The target was a carrier domain-containing protein from a Clostridiales bacterium: MTRRELMERICEITREATGAALSETESLKESGLDSLALVTVIAGIEERFGFFFRDDDLDPERLTTLEALAEITEKYI

The starting binder was an antibody Fv: VH: QVQLQQSGPELVKPGASVKISCKASGYNFTDHSMSWVKQRPGEGPEWIGRIFPPFDHTSSTGKFKDKATLTADKSSNTAYIHLSSLTSEDSAVYFCAREESGISLDYWGQGTTLTVSS VL: DIQMTQSPASLSASVGEAVTITCRLSENVEDYLAWYQQKQGKSPQLLVYRASNLFEGVPSRFSGSGSGTQFSLKINSLQPEDFGTYYCQHSGRGPPTFGGGTKLEIK

Backbone model:
């Protein structure tokens, strides 16, 4: 799976779980993801790809963009 | 000194629910996930799930998704597992355990024995 | 699901001997493998994390090695207090799971 394909999947998961449309150029916060919605997206990614994020990767200050979320997800797939 | 103190043993009837507590001390509660582990007599440990208190993010196996609900109270440094619709198969010792680096369980509670008996 | 085979299932050895317990996995978990000791009636205790790092307070006669799909726990100069059950546990992809255990008995 390419980085681009993964980012598209994360967008799909986000829309299904929260209704939000993520942007490749804006932060997740600017795309309308609050803290509760981010937790929902993280859980959706775990369910979709069959893994659990480790604590070291679950830092709200690092999980700020669609690309950051994809980059961290790639460590597990 | 890291300590995890669990609530006392529980004896309950089938169909009931129970809430087991795990009070943490000696570290910053929000720096680590808390895992819950089930162990039936004569069997190895079985991981149930974890909660990461800063996010309240939970992860659990499919086997336990409808059985166990994990919560945390940051003001009291206490993690909880709520077990519902109990059957005799839920009779076990339940441990809380702190995650280090999200990969190992470095400190464990003393265990809480749950007996489901008609 | 990642399959784990812990061997041997039981082991009998004399004080002063060296013993090795192995854990083999169906998938690469890098170094995300831990070892625990459990005494009868007590909670498990962490011995080794990230395959080879000795946990604080664990005697230096314990050591872990391996990566990927095969890991070992070695106990040099076995002591009477080392009897009990040993478990490996991975935290690679998917849910963490424990191995089947190795019961260590002293001859």
């Amino acid at each position: 799976m390419t980085r681009r394909e993964l980012m598209e999947r994360i967008c799909e998961i986000t829309r299904e779980a929260t209704g939000a449309a993520l942007s490749e150029t804006e932060s997740l916060k600017e795309s309308g993801l609050d803290s509760l919605a981010l937790v929902t997206v993280i859980a959706g990614i775990e369910e979709r790809f069959g893994f659990f994020f480790r604590d070291d990767d679950l830092d709200p200050e690092r999980l700020t963009t669609l690309e950051a979320l994809a980059e961290i997800t790639e460590k597990y797939i | 000194q890291v300590q995890l103190q669990q609530s006392g043993p529980e004896l309950v009837k089938p169909g009931a629910s129970v809430k087991i507590s795990c009070k943490a001390s000696g570290y910053n509660f929000t720096d680590h996930s808390m895992s819950w582990v089930k162990q039936r007599p004569g069997e190895g440990p079985e991981w149930i799930g974890r909660i990461f208190p800063p996010f309240d993010h939970t992860s659990s196996t499919g086997k336990f998704k409808d059985k166990a609900t994990l919560t945390a109270d940051k003001s009291s440094n206490t993690a909880y597992i709520h077990l519902s619709s109990l059957t005799s198969e839920d009779s076990a010792v339940y441990f809380c355990a702190r995650e280090e680096s999200g990969i190992s369980l470095d400190y464990w509670g003393q265990g809480t024995t749950l007996t489901v008996s008609s | 699901d990642i399959q784990m085979t812990q061997s041997p299932a039981s082991l009998s050895a004399s004080v002063g001997e060296a013993v090795t317990i192995t854990c083999r996995l169906s998938e690469n978990v890098e170094d995300y493998l831990a070892w625990y000791q459990q005494k009868q009636g007590k909670s498990p205790q962490l011995l080794v994390y990230r395959a080879s790092n000795l946990f604080e307070g664990v005697p230096s006669r314990f050591s872990g090695s391996g990566s990927g799909t095969q890991f070992s726990l070695k106990i040099n100069s076995l002591q009477p207090e080392d009897f009990g059950t040993y478990y490996c546990q991975h935290s690679g992809r998917g849910p963490p799971t424990f191995g089947g255990g190795t019961k260590l008995e002293i001859k």

The site combined helical residues of the target, including Val39, Ile42, Ala43, Glu46, Asp55 and Leu58, with a loop from Gly50 to Arg54. Target residues carry no prefix here, while H: and L: mark the antibody's heavy and light chains, each numbered sequentially. All structures and effects came from computation and scoring of the interface, and none from experiment. Each design was compared with its parent, the best design up to that point.

Glutamate in place of H:Phe52, in CDR-H2, decreased predicted affinity sharply. The phenyl ring had rested against Asp55 and Leu58, and the variant could not be placed on the target with confidence. A carboxylate would probably be repelled by the aspartate and make a poor neighbor for the leucine.

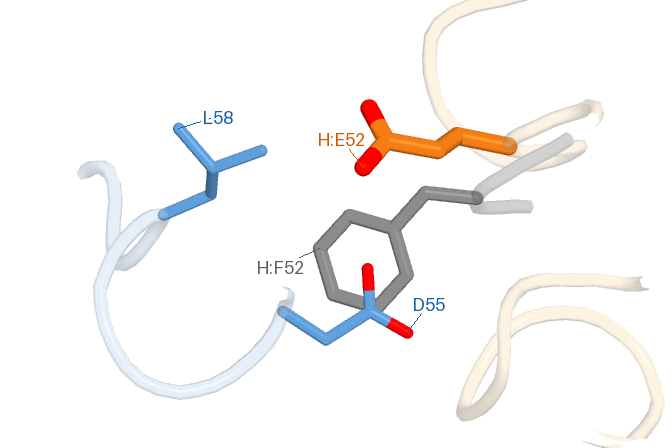
Glutamate in place of H:Phe52 near Asp55 and Leu58, with the old side chain gray, the new one orange and the target's residues blue. These views use one predicted model apiece and draw its polar contacts as dashes; some don't hold up in repeat predictions, and the text doesn't count them.

Isoleucine in place of H:Phe55, in the same loop, increased predicted affinity greatly. Phenylalanine had spread across Leu38, Val39, Ile42, Leu58 and Pro60, whereas isoleucine met only Val39, and L:Arg93 no longer lay against Tyr76. These losses did not explain the gain, although a smaller hydrophobic group may have fitted more comfortably. This design became the parent.

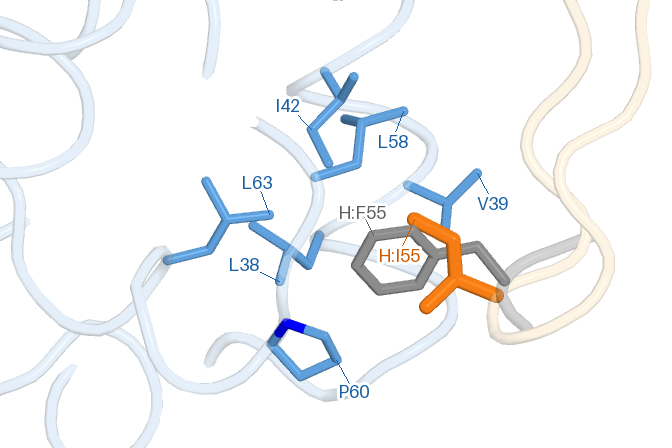
Isoleucine in place of H:Phe55, with Leu38, Val39, Ile42, Leu58, Pro60 and Leu63.

With isoleucine in place of H:Arg50 and phenylalanine in place of H:His57, both in CDR-H2, the antibody was a far poorer predicted binder. Arginine had formed salt bridges with Glu46 and Asp55 and a hydrogen bond to the Phe53 backbone. Histidine had lain against Ile42, Ala43 and Leu58 while hydrogen bonding to Glu46. No reliable pose emerged, perhaps because neither new side chain could satisfy the acidic groups, but the two effects could not be separated.

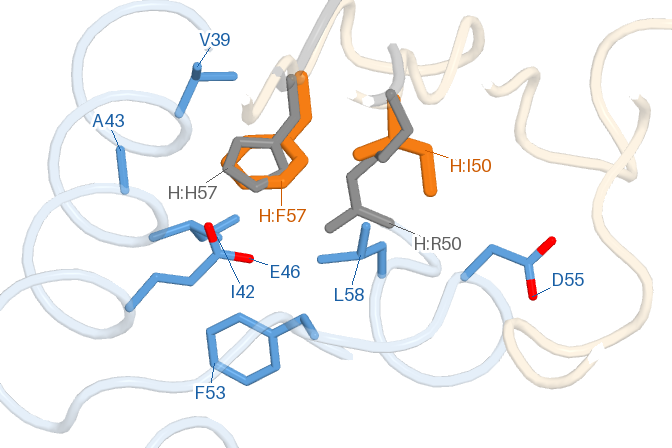
Isoleucine in place of H:Arg50 and phenylalanine in place of H:His57, with Ile42, Ala43, Glu46, Phe53 and Asp55.

Asparagine in place of H:His57, on its own, was markedly inferior by the score. The binding arrangement was again uncertain. Asparagine can donate a hydrogen bond but is shorter and has no ring, so the position seemed to need histidine's combination of a polar edge for Glu46 and a flat face for the helix.

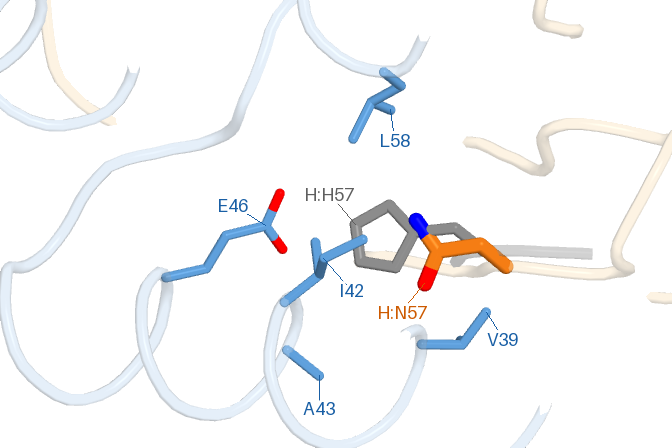
Asparagine in place of H:His57, laid onto the parent's pose, with Val39, Ile42, Ala43, Glu46 and Leu58.

Predicted affinity increased with tryptophan in place of L:Pro96, in CDR-L3. Proline had only grazed Phe52. The indole made light contact with both Phe52 and Arg54, and the backbone of L:Ser91 gained a hydrogen bond to Arg54. The larger residue may have filled space beside the target loop and helped to position its own. The swap was carried forward.

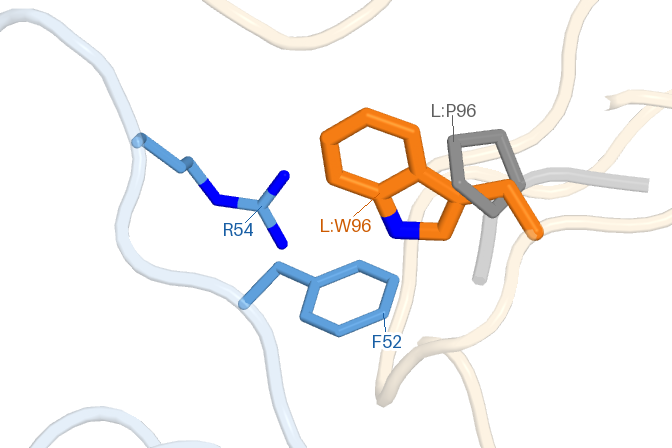
Tryptophan in place of L:Pro96, with Phe52 and Arg54.

Isoleucine in place of H:Pro53, together with tyrosine in place of H:Pro54, left predicted affinity essentially unchanged. Neither CDR-H2 proline had held a steady contact, nor did the new isoleucine. The tyrosine and H:Ile55 both reached Pro60, while H:His57 lost its packing against Glu46, so gains and losses may have cancelled. The parent was retained.

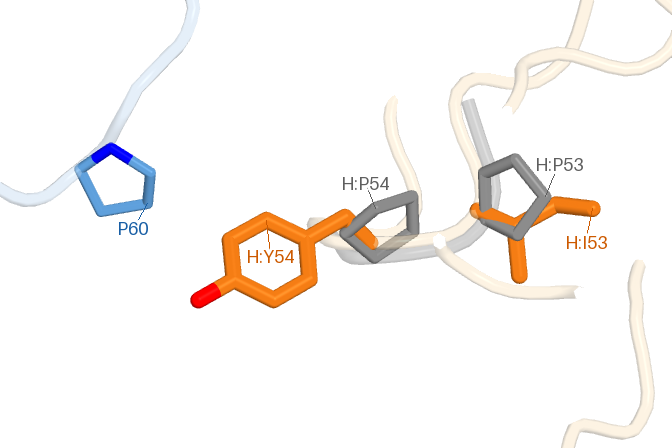
Isoleucine in place of H:Pro53 and tyrosine in place of H:Pro54, with Pro60.

Tryptophan in place of H:Ile103, in CDR-H3, and asparagine in place of L:Gly94, in CDR-L3, made a much poorer predicted binder. Both sites had previously made only faint contact. Tryptophan now leaned on Arg54, and asparagine pressed against Gly50, Phe51 and Phe52, with a backbone hydrogen bond to Gly50. However, the salt bridge from H:Arg50 to Glu46 and the bond from L:Ser91 to Arg54 disappeared, suggesting that the added bulk had displaced more valuable interactions.

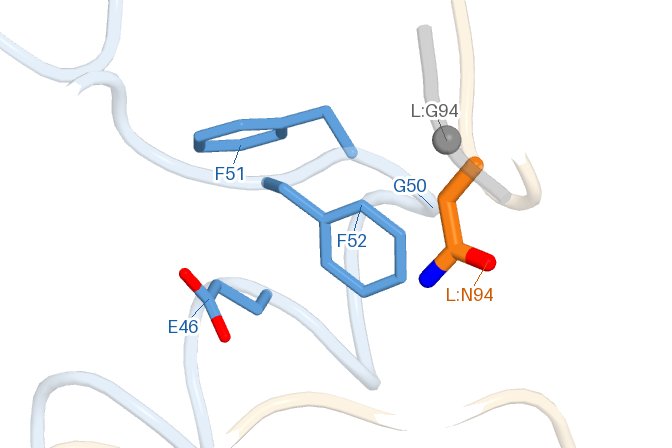
Asparagine in place of L:Gly94, with Glu46, Gly50, Phe51 and Phe52.

The design with glutamine in place of L:Tyr32, in CDR-L1, and leucine in place of L:Gly94 was far inferior by the score. It had no dependable pose. The tyrosine ring had supported Arg54, and glycine had sat at the edge of the target loop. Loss of the ring, crowding by leucine or both could have been responsible.

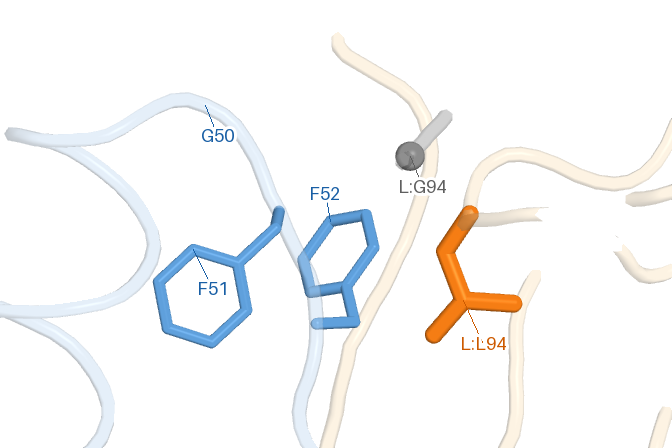
Leucine in place of L:Gly94, with Gly50, Phe51 and Phe52.

Phenylalanine in place of H:Ile55, combined with valine in place of L:Gly92 in CDR-L3, decreased predicted affinity. The restored ring extended beyond Val39 to Ile42, Leu58 and Pro60, and valine made a backbone hydrogen bond to Arg54, which glycine had merely brushed. Yet H:His57 lost packing against Glu46 and Leu58. The result agreed with the earlier preference for isoleucine, though the valine's share was unknown.

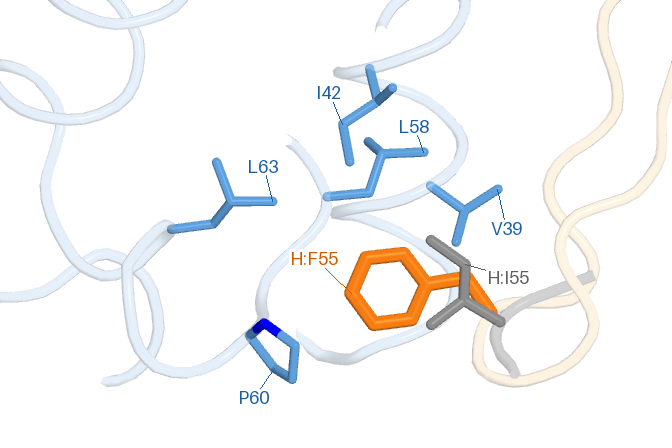
Phenylalanine in place of H:Ile55, with Val39, Ile42, Leu58, Pro60 and Leu63.

Isoleucine in place of H:Pro53, with valine in place of H:Thr58, also in CDR-H2, gave a better predicted binder. Position 53 remained without steady contact, and valine touched Glu46 as lightly as threonine had. Elsewhere, L:Trp96 gained contact with Phe53 and H:His57 drew away from Leu58. The benefit was presumably indirect, through the shape of the loop, and could not be assigned to either swap. Both passed into the new parent.

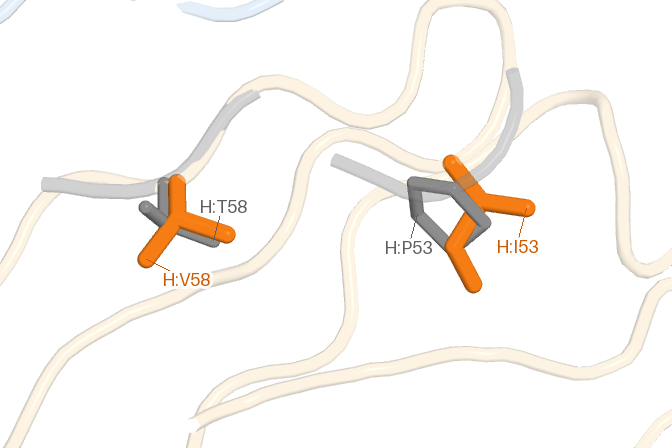
Isoleucine in place of H:Pro53 and valine in place of H:Thr58, with no target residue close enough to be drawn.

Lysine in place of H:Ser59, in CDR-H2, and asparagine in place of L:Ser91, in CDR-L3, lowered predicted affinity steeply. Lysine exchanged serine's hydrogen bond to Glu46 for a salt bridge and stayed against Phe52, while asparagine kept the backbone bond to Arg54. But H:Arg50 lost its own bridge to Glu46, H:Ser33 its backbone bond to Asp55, and H:Ile103 its contact with Arg54. Lysine may have competed with arginine for the glutamate, although it was not tested alone.

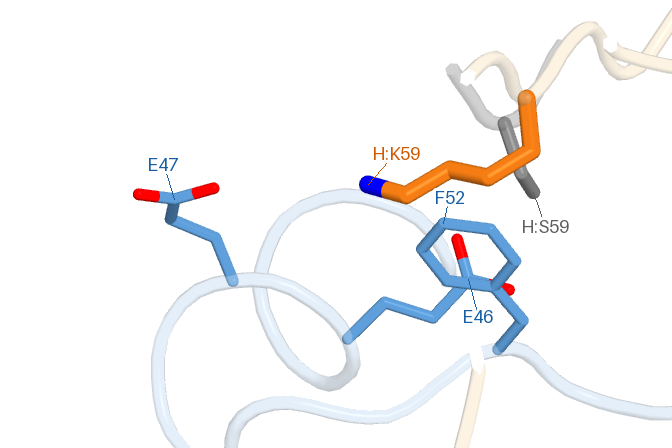
Lysine in place of H:Ser59, with Glu46, Glu47 and Phe52.

Tryptophan in place of H:Arg50 produced a far poorer predicted binder. The indole lay against Asp55 and Leu58, but both salt bridges and the hydrogen bond to Phe53 were gone, as was the backbone bond from H:Ser33 to Asp55. Nonpolar contact apparently could not replace a positive charge between two carboxylates.

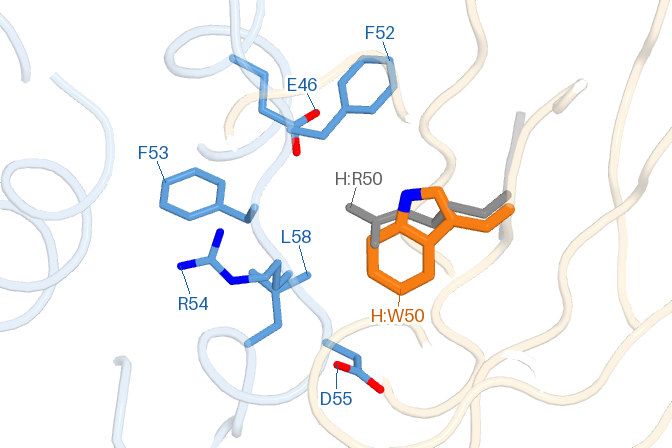
Tryptophan in place of H:Arg50, with Glu46, Phe52, Phe53, Arg54, Asp55 and Leu58.

A large decrease in predicted affinity followed from aspartate in place of L:Gly94. It made firmer contact with Gly50, Phe51 and Phe52 than glycine had, but H:Arg50 lost its bridge to Glu46, L:Arg93 left Phe51 and L:Trp96 left Phe53. Together with the paired swaps to asparagine and leucine, this suggested that the position had little room for a side chain.

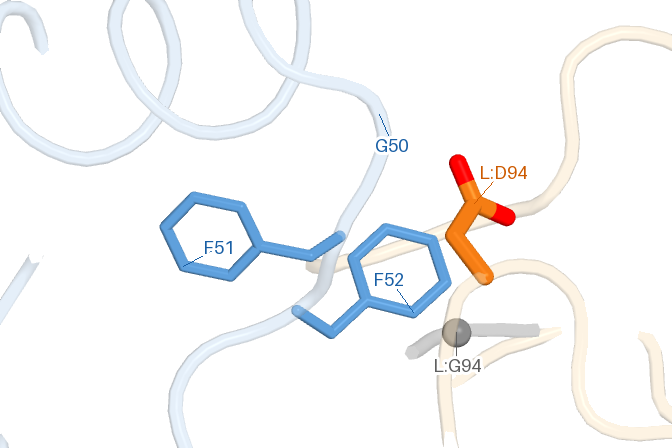
Aspartate in place of L:Gly94, with Gly50, Phe51 and Phe52.

Isoleucine in place of L:Tyr32 was inferior by the score. It hardly reached Arg54, and H:Ile103 lost that contact too. Packing against Phe51 and Phe53 also lapsed, despite new contacts with Gly50, Leu58 and Pro60. An aromatic face, which can interact favorably with a guanidinium group, probably suited Arg54 better than an aliphatic branch.

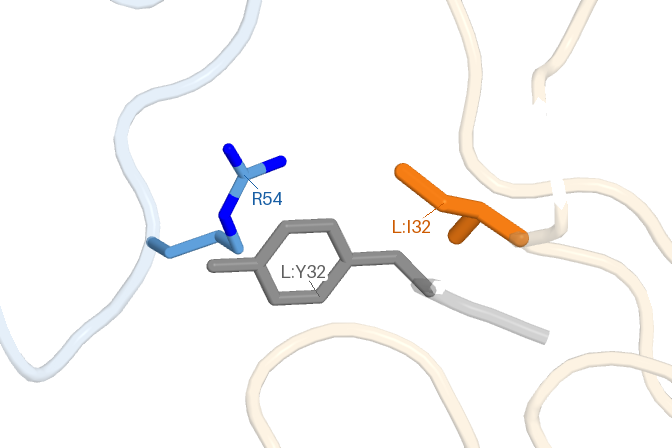
Isoleucine in place of L:Tyr32, with Arg54.

With glutamine in place of L:Arg93, in CDR-L3, predicted affinity decreased. Arginine had hydrogen bonded to the Gly50 backbone and rested on Phe51, whereas glutamine bonded to the Tyr76 backbone. H:Ile103 parted from Arg54 and L:Trp96 from Phe53, so the longer, charged side chain may have helped to keep the target loop seated.

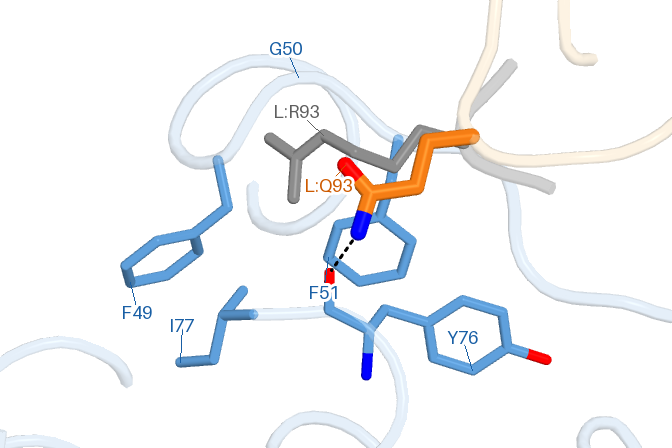
Glutamine in place of L:Arg93, with Phe49, Gly50, Phe51, Tyr76 and Ile77.

Aspartate in place of L:Ser91 and histidine in place of L:Gly92 yielded a poorer predicted binder. Although aspartate could in principle pair with Arg54, both new residues only skimmed it, and serine's backbone hydrogen bond was lost. So were the backbone bond from H:Ser33 to Asp55 and the contacts of H:Ile103 with Arg54 and L:Trp96 with Phe53. Either swap might have disturbed the fit.

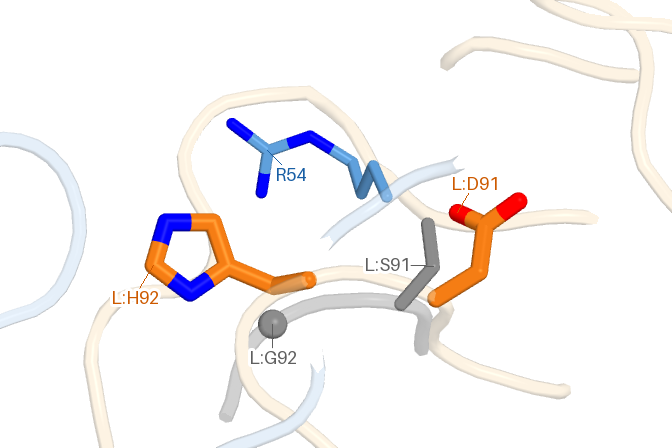
Aspartate in place of L:Ser91 and histidine in place of L:Gly92, with Arg54.

The best design overall carried H:Ile53, H:Ile55, H:Val58 and L:Trp96. It had a confidently modelled interface and was a far better predicted binder than the starting antibody.

Its sequence was: VH: QVQLQQSGPELVKPGASVKISCKASGYNFTDHSMSWVKQRPGEGPEWIGRIFIPIDHVSSTGKFKDKATLTADKSSNTAYIHLSSLTSEDSAVYFCAREESGISLDYWGQGTTLTVSS VL: DIQMTQSPASLSASVGEAVTITCRLSENVEDYLAWYQQKQGKSPQLLVYRASNLFEGVPSRFSGSGSGTQFSLKINSLQPEDFGTYYCQHSGRGPWTFGGGTKLEIK

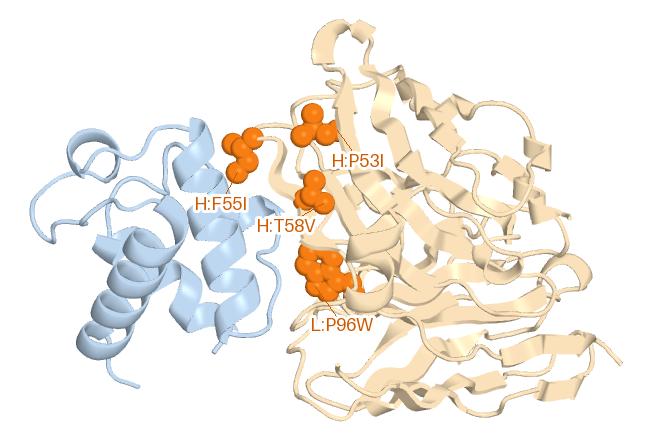
The whole final complex, with the target pale blue, the binder pale orange and the side chains that differ from the start as orange spheres.

Against this target, the predictions favored a polar center with closely fitted nonpolar groups around it. The center needed arginine at H:50 to bridge Glu46 and Asp55, and histidine at H:57 to bond to Glu46 while covering Ile42 and Ala43, with H:Ser33 and H:Ser59 adding hydrogen bonds. Around it, the preferred side chains were phenylalanine at H:52 beside Leu58 and the smaller isoleucine at H:55 beside Val39, with H:Ile53 and H:Val58 favored as a pair. The target loop was best served by tryptophan at L:96, tyrosine at L:32 against Arg54, arginine at L:93 against Gly50 and Phe51, and glycine at L:94.

The predictions weighed against removing the central positive charge, placing an acid at H:52 beside Asp55, or adding a side chain at L:94. Added contacts were a poor guide by themselves, particularly when they came at the expense of the existing bonds to Glu46, Arg54 and Asp55.